User: How does this starting nanobody sit on 2-aminomuconate deaminase?

Target: MSVNGQAVILNDRAQALAAYPHARIAGGLIFVSGVSSRNPDNSYEGVTILPDGQFQTDIRAQTRAVLNNIDAILRKAGASLKHVVDLTVFLVDMKDYAAFNEVYNTFFDAETGPSRTTVAVAQLPAKPIVIEIKATALAP

Nanobody: QVQLVETGGGLVQPGGSLRLSCTASGFIFDVFPMTWYRQAPGKQRELVAVIDSDFGGTNYTDSVRGRFTISRDNTKNMVYLQMNSLKPEDTAVYYCNVGAATSWGQGTQVTVSS

A model of the two together, with the target as the first chain:
């Protein structure tokens, strides 16, 4: 354990492309690193390459994958999405807001769900990614 | 349509080196991460190395870390895998792929034997 708490590193999830863990446990909280729809085999959910070589993204598929990936990371730490207290949602296009919420609302409800901020950003670390979520949860 | 062509495989003795190349076409290459995989006889295909689309992020499976280096040339739509200190357990067919394609190339055979 380092002075800033305990790292959570999973071998069965998408691996970091820089020096950070999947999550950090400190002060009774779990800080999940920003999560996209990236799979363990480095493919992306919600991205299709079209026959002409262009690509198409699916905000609903990516949202579902992001929330499932966060849940998997939290379960490694003995928690789940039920322990999430705060989310920051990064979209690349605010026109996706309604479709994002439709999927989001299948995972959370207002009484027990986390606080949330949603903003648009110019770019995420990979062009095919249209959403990334930063989550903070209670440690069990 | 996505096309991926792997070259550079061959027969090499333990401790030797090979450099694999992947030529990619049919998609916007420089916006996608690229990945090398391998499949040994009777085993599932496994991830070997990944390289980000921008700014050089890389990662490797533990068994090759420190021995293999992935790199890319976006001007040529090429991905490379430099393999050093090769071991018999590195014997496999090696494939490259983009994270959204459902098709695979033919792969290139790497055989490490004494």
């Amino acid at each position: 354990m380092s002075v800033n708490g305990q790292a959570v590193i999973l071998n069965d999830r998408a691996q970091a492309l820089a020096a950070y863990p999947h999550a950090r446990i400190a002060g009774g909280l779990i800080f999940v690193s920003g999560v996209s729809s990236r799979n363990p085999d480095n493919s992306y959910e919600g991205v299709t390459i079209l026959p002409d070589g262009q690509f198409q993204t699916d905000i609903r598929a990516q949202t579902r994958a992001v929330l499932n990936n966060i849940d998997a990371i939290l379960r490694k730490a003995g928690a789940s999405l039920k322990h999430v207290v705060d989310l920051t949602v990064f979209l690349v296009d605010m026109k996706d807001y309604a479709a994002f919420n439709e999927v989001y609302n299948t995972f959370f409800d207002a009484e027990t769900g986390p606080s949330r901020t949603t903003v648009a950003v110019a770019q995420l670390p990979a062009k095919p990614i249209v959403i990334e979520i930063k989550a903070t949860a209670l440690a069990p | 349509q996505v096309q991926l062509v792997e070259t550079g495989g061959g027969l090499v003795q333990p401790g030797g080196s090979l450099r694999l190349s992947c030529t990619a076409s049919g998609f916007i290459f420089d916006v996608f991460p690229m990945t090398w995989y391998r499949q040994a006889p009777g085993k599932q295909r496994e991830l070997v190395a990944v390289i980000d689309s921008d700014f050089g992020g890389t990662n490797y499976t533990d068994s090759v870390r420190g021995r293999f280096t992935i790199s890319r040339d976006n001007t040529k739509n090429m991905v490379y895998l430099q393999m050093n200190s090769l071991k018999p357990e590195d014997t496999a067919v090696y494939y490259c792929n983009v994270g959204a394609a459902t098709s695979w190339g033919q792969g290139t055979q790497v055989t490490v034997s004494s």

Model: All structures and binding changes here are computed, not measured. Numbering runs sequentially along each chain. The binder's CDR1 covers a hydrophobic patch of target V47, I49, F55 and P128, while CDR2 lies against target A16, L17 and N42. CDR3 touches target I49 and hydrogen-bonds to the backbone of target Y44.

User: True or false: F32P/N59S would boost the binder's predicted affinity.

Model: False; it drops sharply, and no reliable pose emerges. Binder F32 covered that hydrophobic patch, and N59 hydrogen-bonded to target A16's backbone. The smaller replacements probably cannot fill either role.

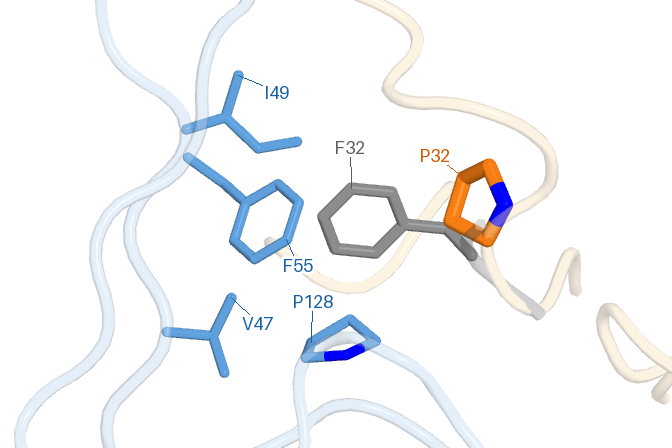
F32P overlaid on the earlier pose near target V47, I49, F55 and P128, with the old side chain gray, the new orange and the target blue. Only one of the repeated predictions is pictured each time, with dashes for its possible hydrogen bonds; some don't hold up in repeat predictions, and the text doesn't count them.

User: Quick check on V31D/G99T: gain, loss, or wash?

Model: A predicted loss, with the pose uncertain. Binder V31 lay against target F55 and K127, and aspartate may suit that aromatic ring poorly. Threonine might also crowd the backbone bond from binder G99 to target Y44.

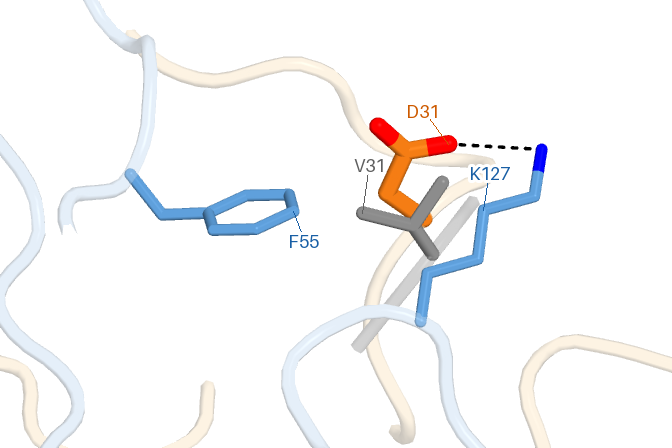
V31D beside target F55 and K127.

User: With F27H/G99S, does the binder become less sticky?

Model: Yes, far less in the prediction, with no dependable pose. Binder F27 rested on target I49, which plausibly prefers a less polar ring than histidine, though G99S could also be responsible.

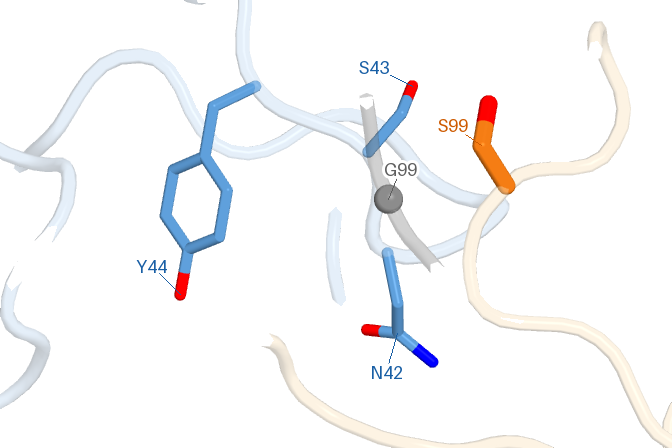
G99S near target N42, S43 and Y44.

User: True or false: I28L/P33L would raise affinity.

Model: True; predicted affinity rises, making this the best design so far. Binder L28 keeps the contact with target F55 and gains a backbone hydrogen bond to G53. Binder L33 extends from target Y44 to N42, and binder V31 now reaches target P128. A closer CDR1 fit may explain it, though neither edit is isolated.

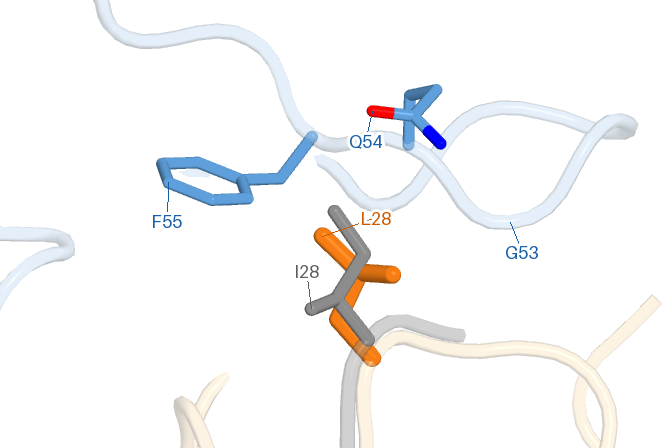
I28L beside target G53, Q54 and F55.

User: Gain, loss, or wash for L33T/N59L?

Model: A large predicted loss, without a trustworthy pose. Threonine offers target N42 and Y44 less surface than binder L33 did, and leucine's side chain cannot replace binder N59's hydrogen bond.

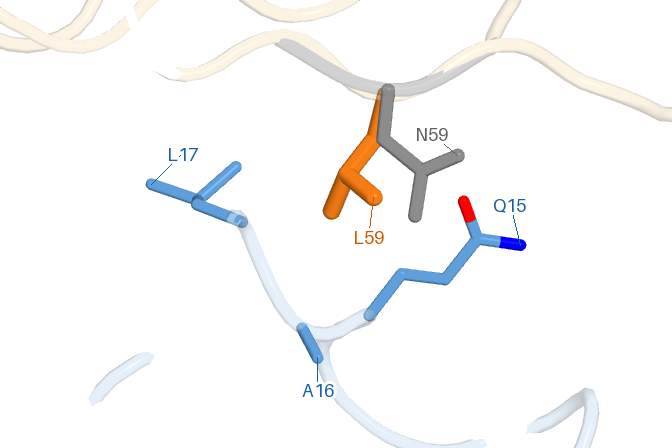
N59L overlaid on the earlier pose near target Q15, A16 and L17.

User: Does L33F/N59L make it less sticky?

Model: Yes, much less, as modelled. Binder F33 touches target L17, R38 and N42 but leaves Y44, while binder L59 trades the A16 bond for contact with target Q15. Every design replacing N59 has suffered, suggesting that bond matters, although another edit always came along.

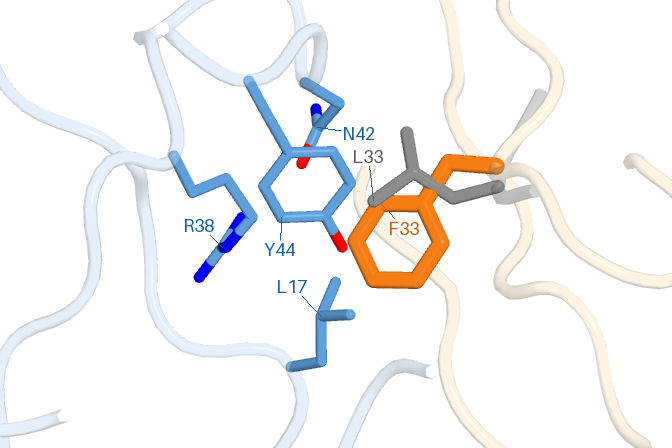
L33F among target L17, R38, N42 and Y44.

User: True or false: D30Y/T35N would strengthen binding.

Model: True, by prediction, and it becomes the best design so far. Binder D30 had no stable contact, whereas Y30 lies against target K127, which also gains a salt bridge with binder D54. Binder N35 keeps threonine's hydrogen bond to target N42 and adds one to D41's backbone. These gains apparently outweigh losing binder Y37's bond to target D41 and binder V50's contact with target L17.

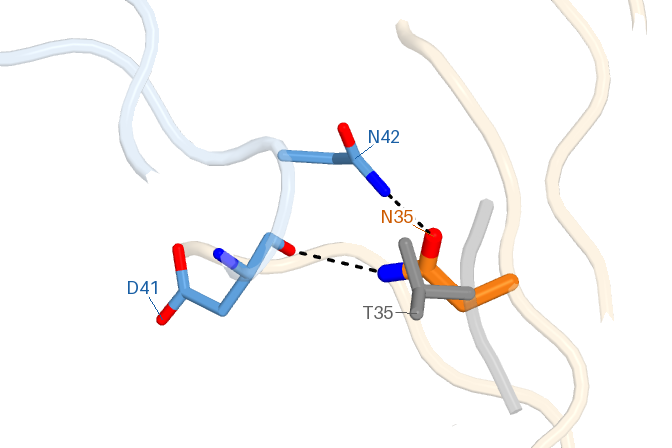
T35N beside target D41 and N42.

User: And G99H/A101T: gain, loss, or wash?

Model: A steep computed loss, with no settled pose. Binder G99 now only grazed target D41 and S43, and binder A101 had no lasting contact, so the contacts leave this unexplained.

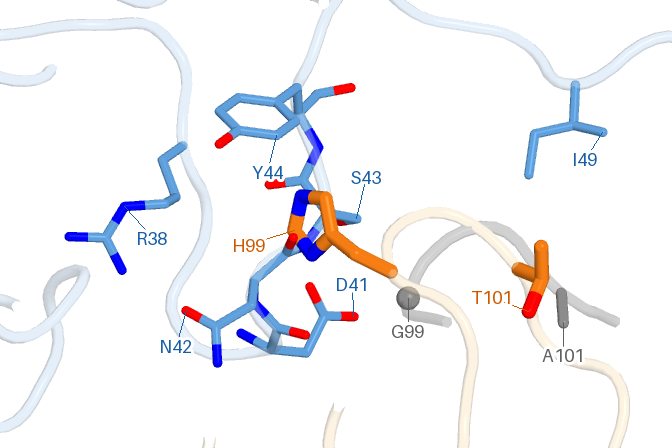
G99H/A101T overlaid on the earlier pose near target R38, D41, N42, S43, Y44 and I49.

User: Is the D54N/G99H variant less sticky?

Model: No, it is predicted to be about equally sticky, so it is not kept. Binder H99 nestles against target S43, Y44, V47 and I49, hydrogen-bonding to the Y44 and V47 backbones. However, neutral N54 gives up the salt bridge to target K127, and binder V98 and A100 leave target I49. The effects may cancel.

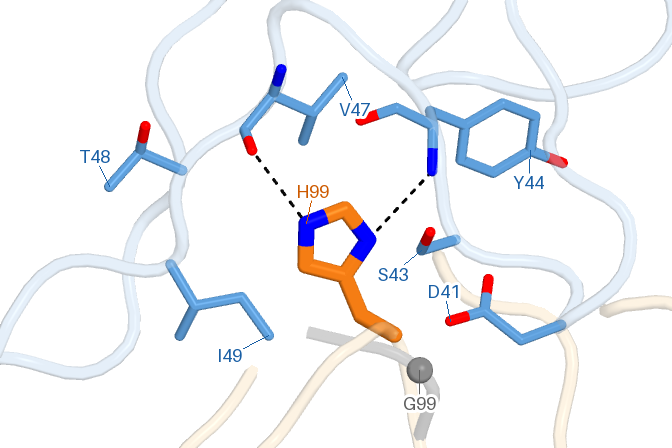
G99H among target D41, S43, Y44, V47, T48 and I49.

User: True or false: F32V/G57N would improve affinity.

Model: False; predicted affinity falls steeply and the pose is unresolved. Valine is probably too small to cover the patch as binder F32 did. Binder G57 only brushed target L17, so its share is unclear.

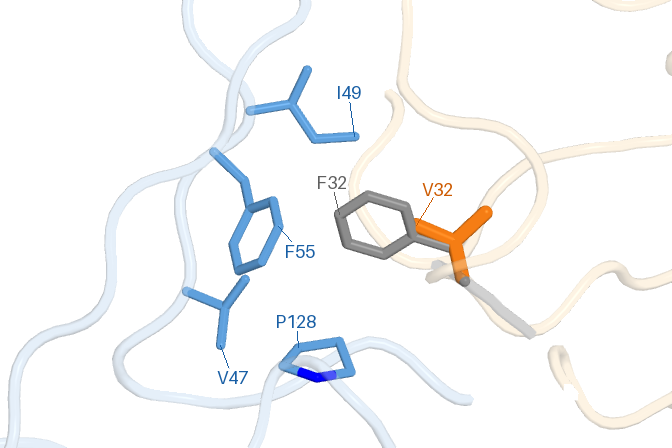
F32V overlaid on the earlier pose near target V47, I49, F55 and P128.

User: Is L33P/D52N a gain, a loss, or a wash?

Model: A predicted loss. Binder N52 gains a hydrogen bond to target P125's backbone, and position 33 shifts from target N42 to Y44 and A126. Other contacts form too, but binder Y30 leaves target K127 and binder N35 loses its D41 bond. Proline may be reshaping CDR1 unfavorably.

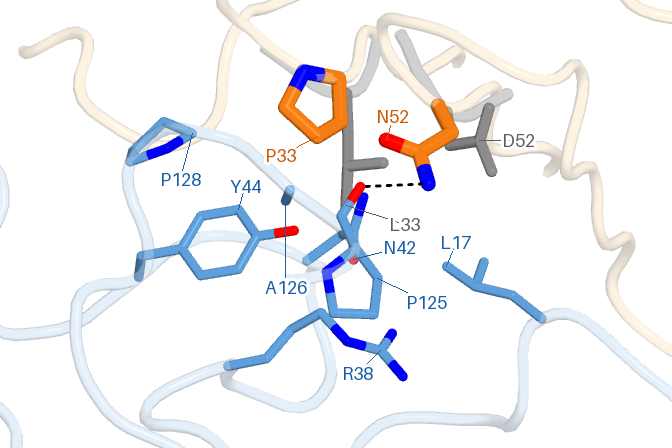
L33P/D52N near target L17, R38, N42, Y44, P125, A126 and P128.

User: Does stickiness fall with F32Y/G99Y?

Model: Yes, greatly in the prediction, and no convincing pose appears. Tyrosine at binder 32 would bring a hydroxyl to the hydrophobic patch, while at 99 it might crowd the target loop around S43.

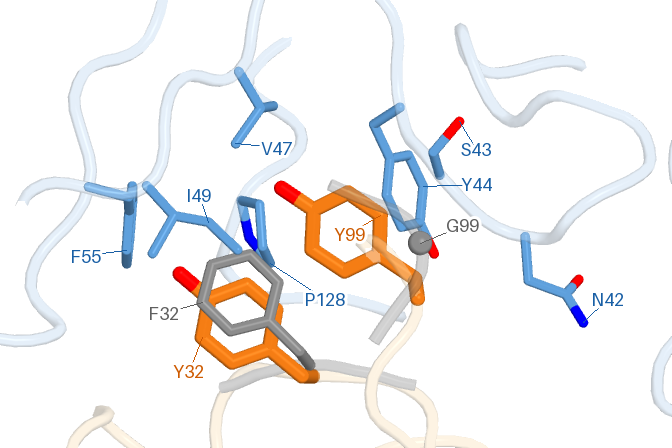
F32Y/G99Y near target N42, S43, Y44, V47, I49, F55 and P128.

User: True or false: Y30Q/A100V would tighten binding.

Model: False; modelled affinity goes down. Binder V100 adds target V47 to its I49 contact, but binder V98 loses I49 and Q30 no longer holds target K127. A flat ring may suit lysine's long chain better than glutamine does.

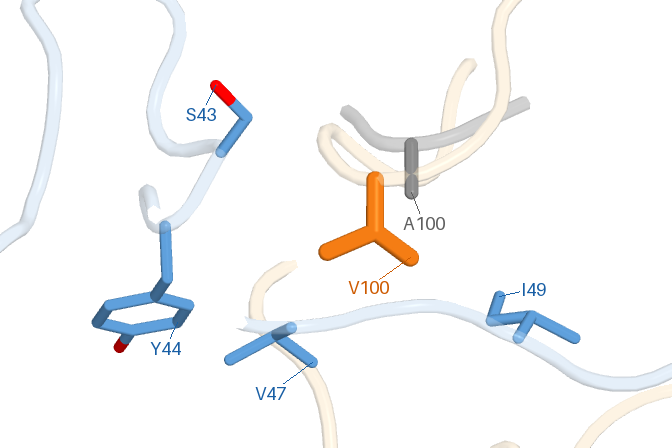
A100V near target S43, Y44, V47 and I49.

User: Quick check on G26F/V50I: which way does it go?

Model: Far down in predicted affinity, with no credible pose. Binder G26 skimmed target G53, and binder V50 sat against target N42. Both edits add bulk where there may be little room.

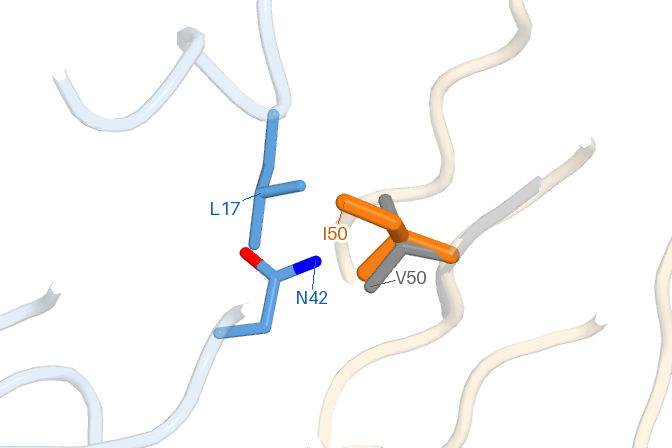
V50I overlaid on the earlier pose near target L17 and N42.

User: With D54N/G99Y, is the binder less sticky?

Model: Yes, the model makes it much less sticky. The salt bridge to target K127 goes again, and the bond to target D41 passes from binder N35 to Y37. Binder Y99 touches target S43 and I49 without histidine's backbone bonds. Only position 99 differs from D54N/G99H, so histidine is favored over tyrosine here, plausibly for those bonds.

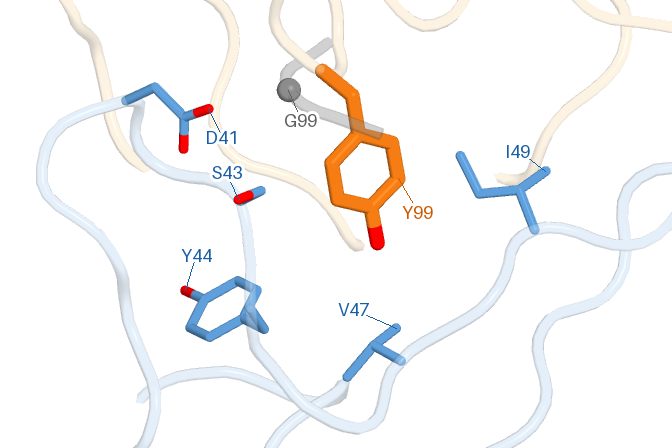
G99Y among target D41, S43, Y44, V47 and I49.

User: True or false: D52N/G99H would boost affinity.

Model: True; computed affinity goes up, giving a new best design so far. Binder D52 hardly reached target L17, whereas N52 rests on it and hydrogen-bonds to P125's backbone, perhaps because an amide can donate where aspartate cannot. Binder H99 again bonds to target Y44 and V47 and takes over I49 from binder V98 and A100, this time with the salt bridge intact. Both edits appeared earlier in designs that did not improve, so their partners seem to matter.

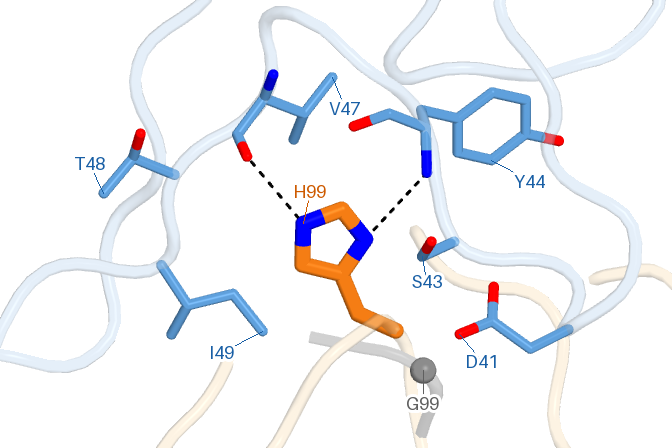
G99H beside target D41, S43, Y44, V47, T48 and I49.

User: Gain, loss, or wash with V31W/T58H?

Model: A predicted loss. Binder W31 keeps target F55 and K127 but loses P128, perhaps being too large to sit as valine did. Binder H58 turns a glancing contact into a backbone hydrogen bond with target L17, but the pair still falls short.

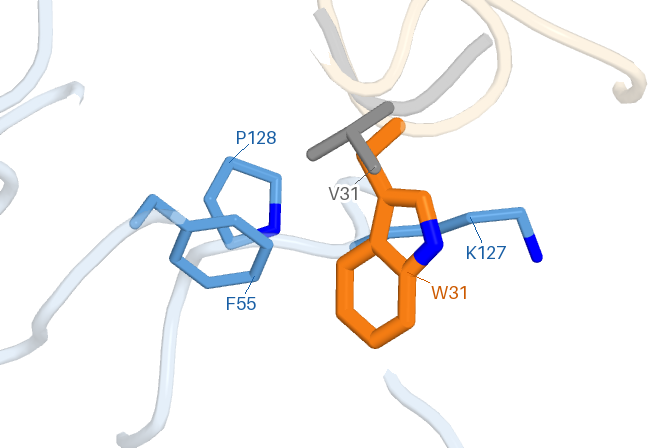
V31W beside target F55, K127 and P128.

User: Which design is best overall, and what does this target want?

Model: The best carries I28L/D30Y/P33L/T35N/D52N/G99H. It is predicted to bind far better than the start, and its modelled interface is confident.

Final sequence: QVQLVETGGGLVQPGGSLRLSCTASGFLFYVFLMNWYRQAPGKQRELVAVINSDFGGTNYTDSVRGRFTISRDNTKNMVYLQMNSLKPEDTAVYYCNVHAATSWGQGTQVTVSS

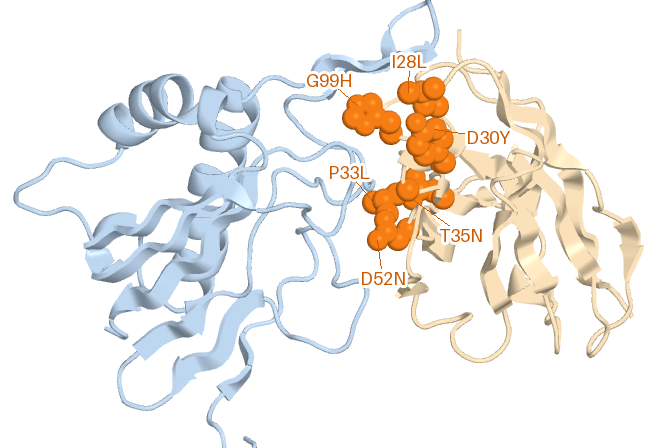
The final complex, with the target pale blue, the binder pale orange and the changed side chains as orange spheres.

The predictions favor hydrophobic binder residues F27, L28, V31 and F32 over target V47, I49, F55 and P128, with L33 against target N42 and Y44. Target K127 suits a ring at binder 30 and an acid at 54. Elsewhere they favor hydrogen-bonding side chains: binder N35 for target N42, N52 for P125's backbone, N59 for A16's, and H99 for the Y44 and V47 backbones.

Because edits came in pairs, the cautions are tentative. The predictions argue against replacing binder F32 or N59, putting charge or bulk at 31, enlarging 26 or 50, and placing tyrosine, serine or threonine at 99.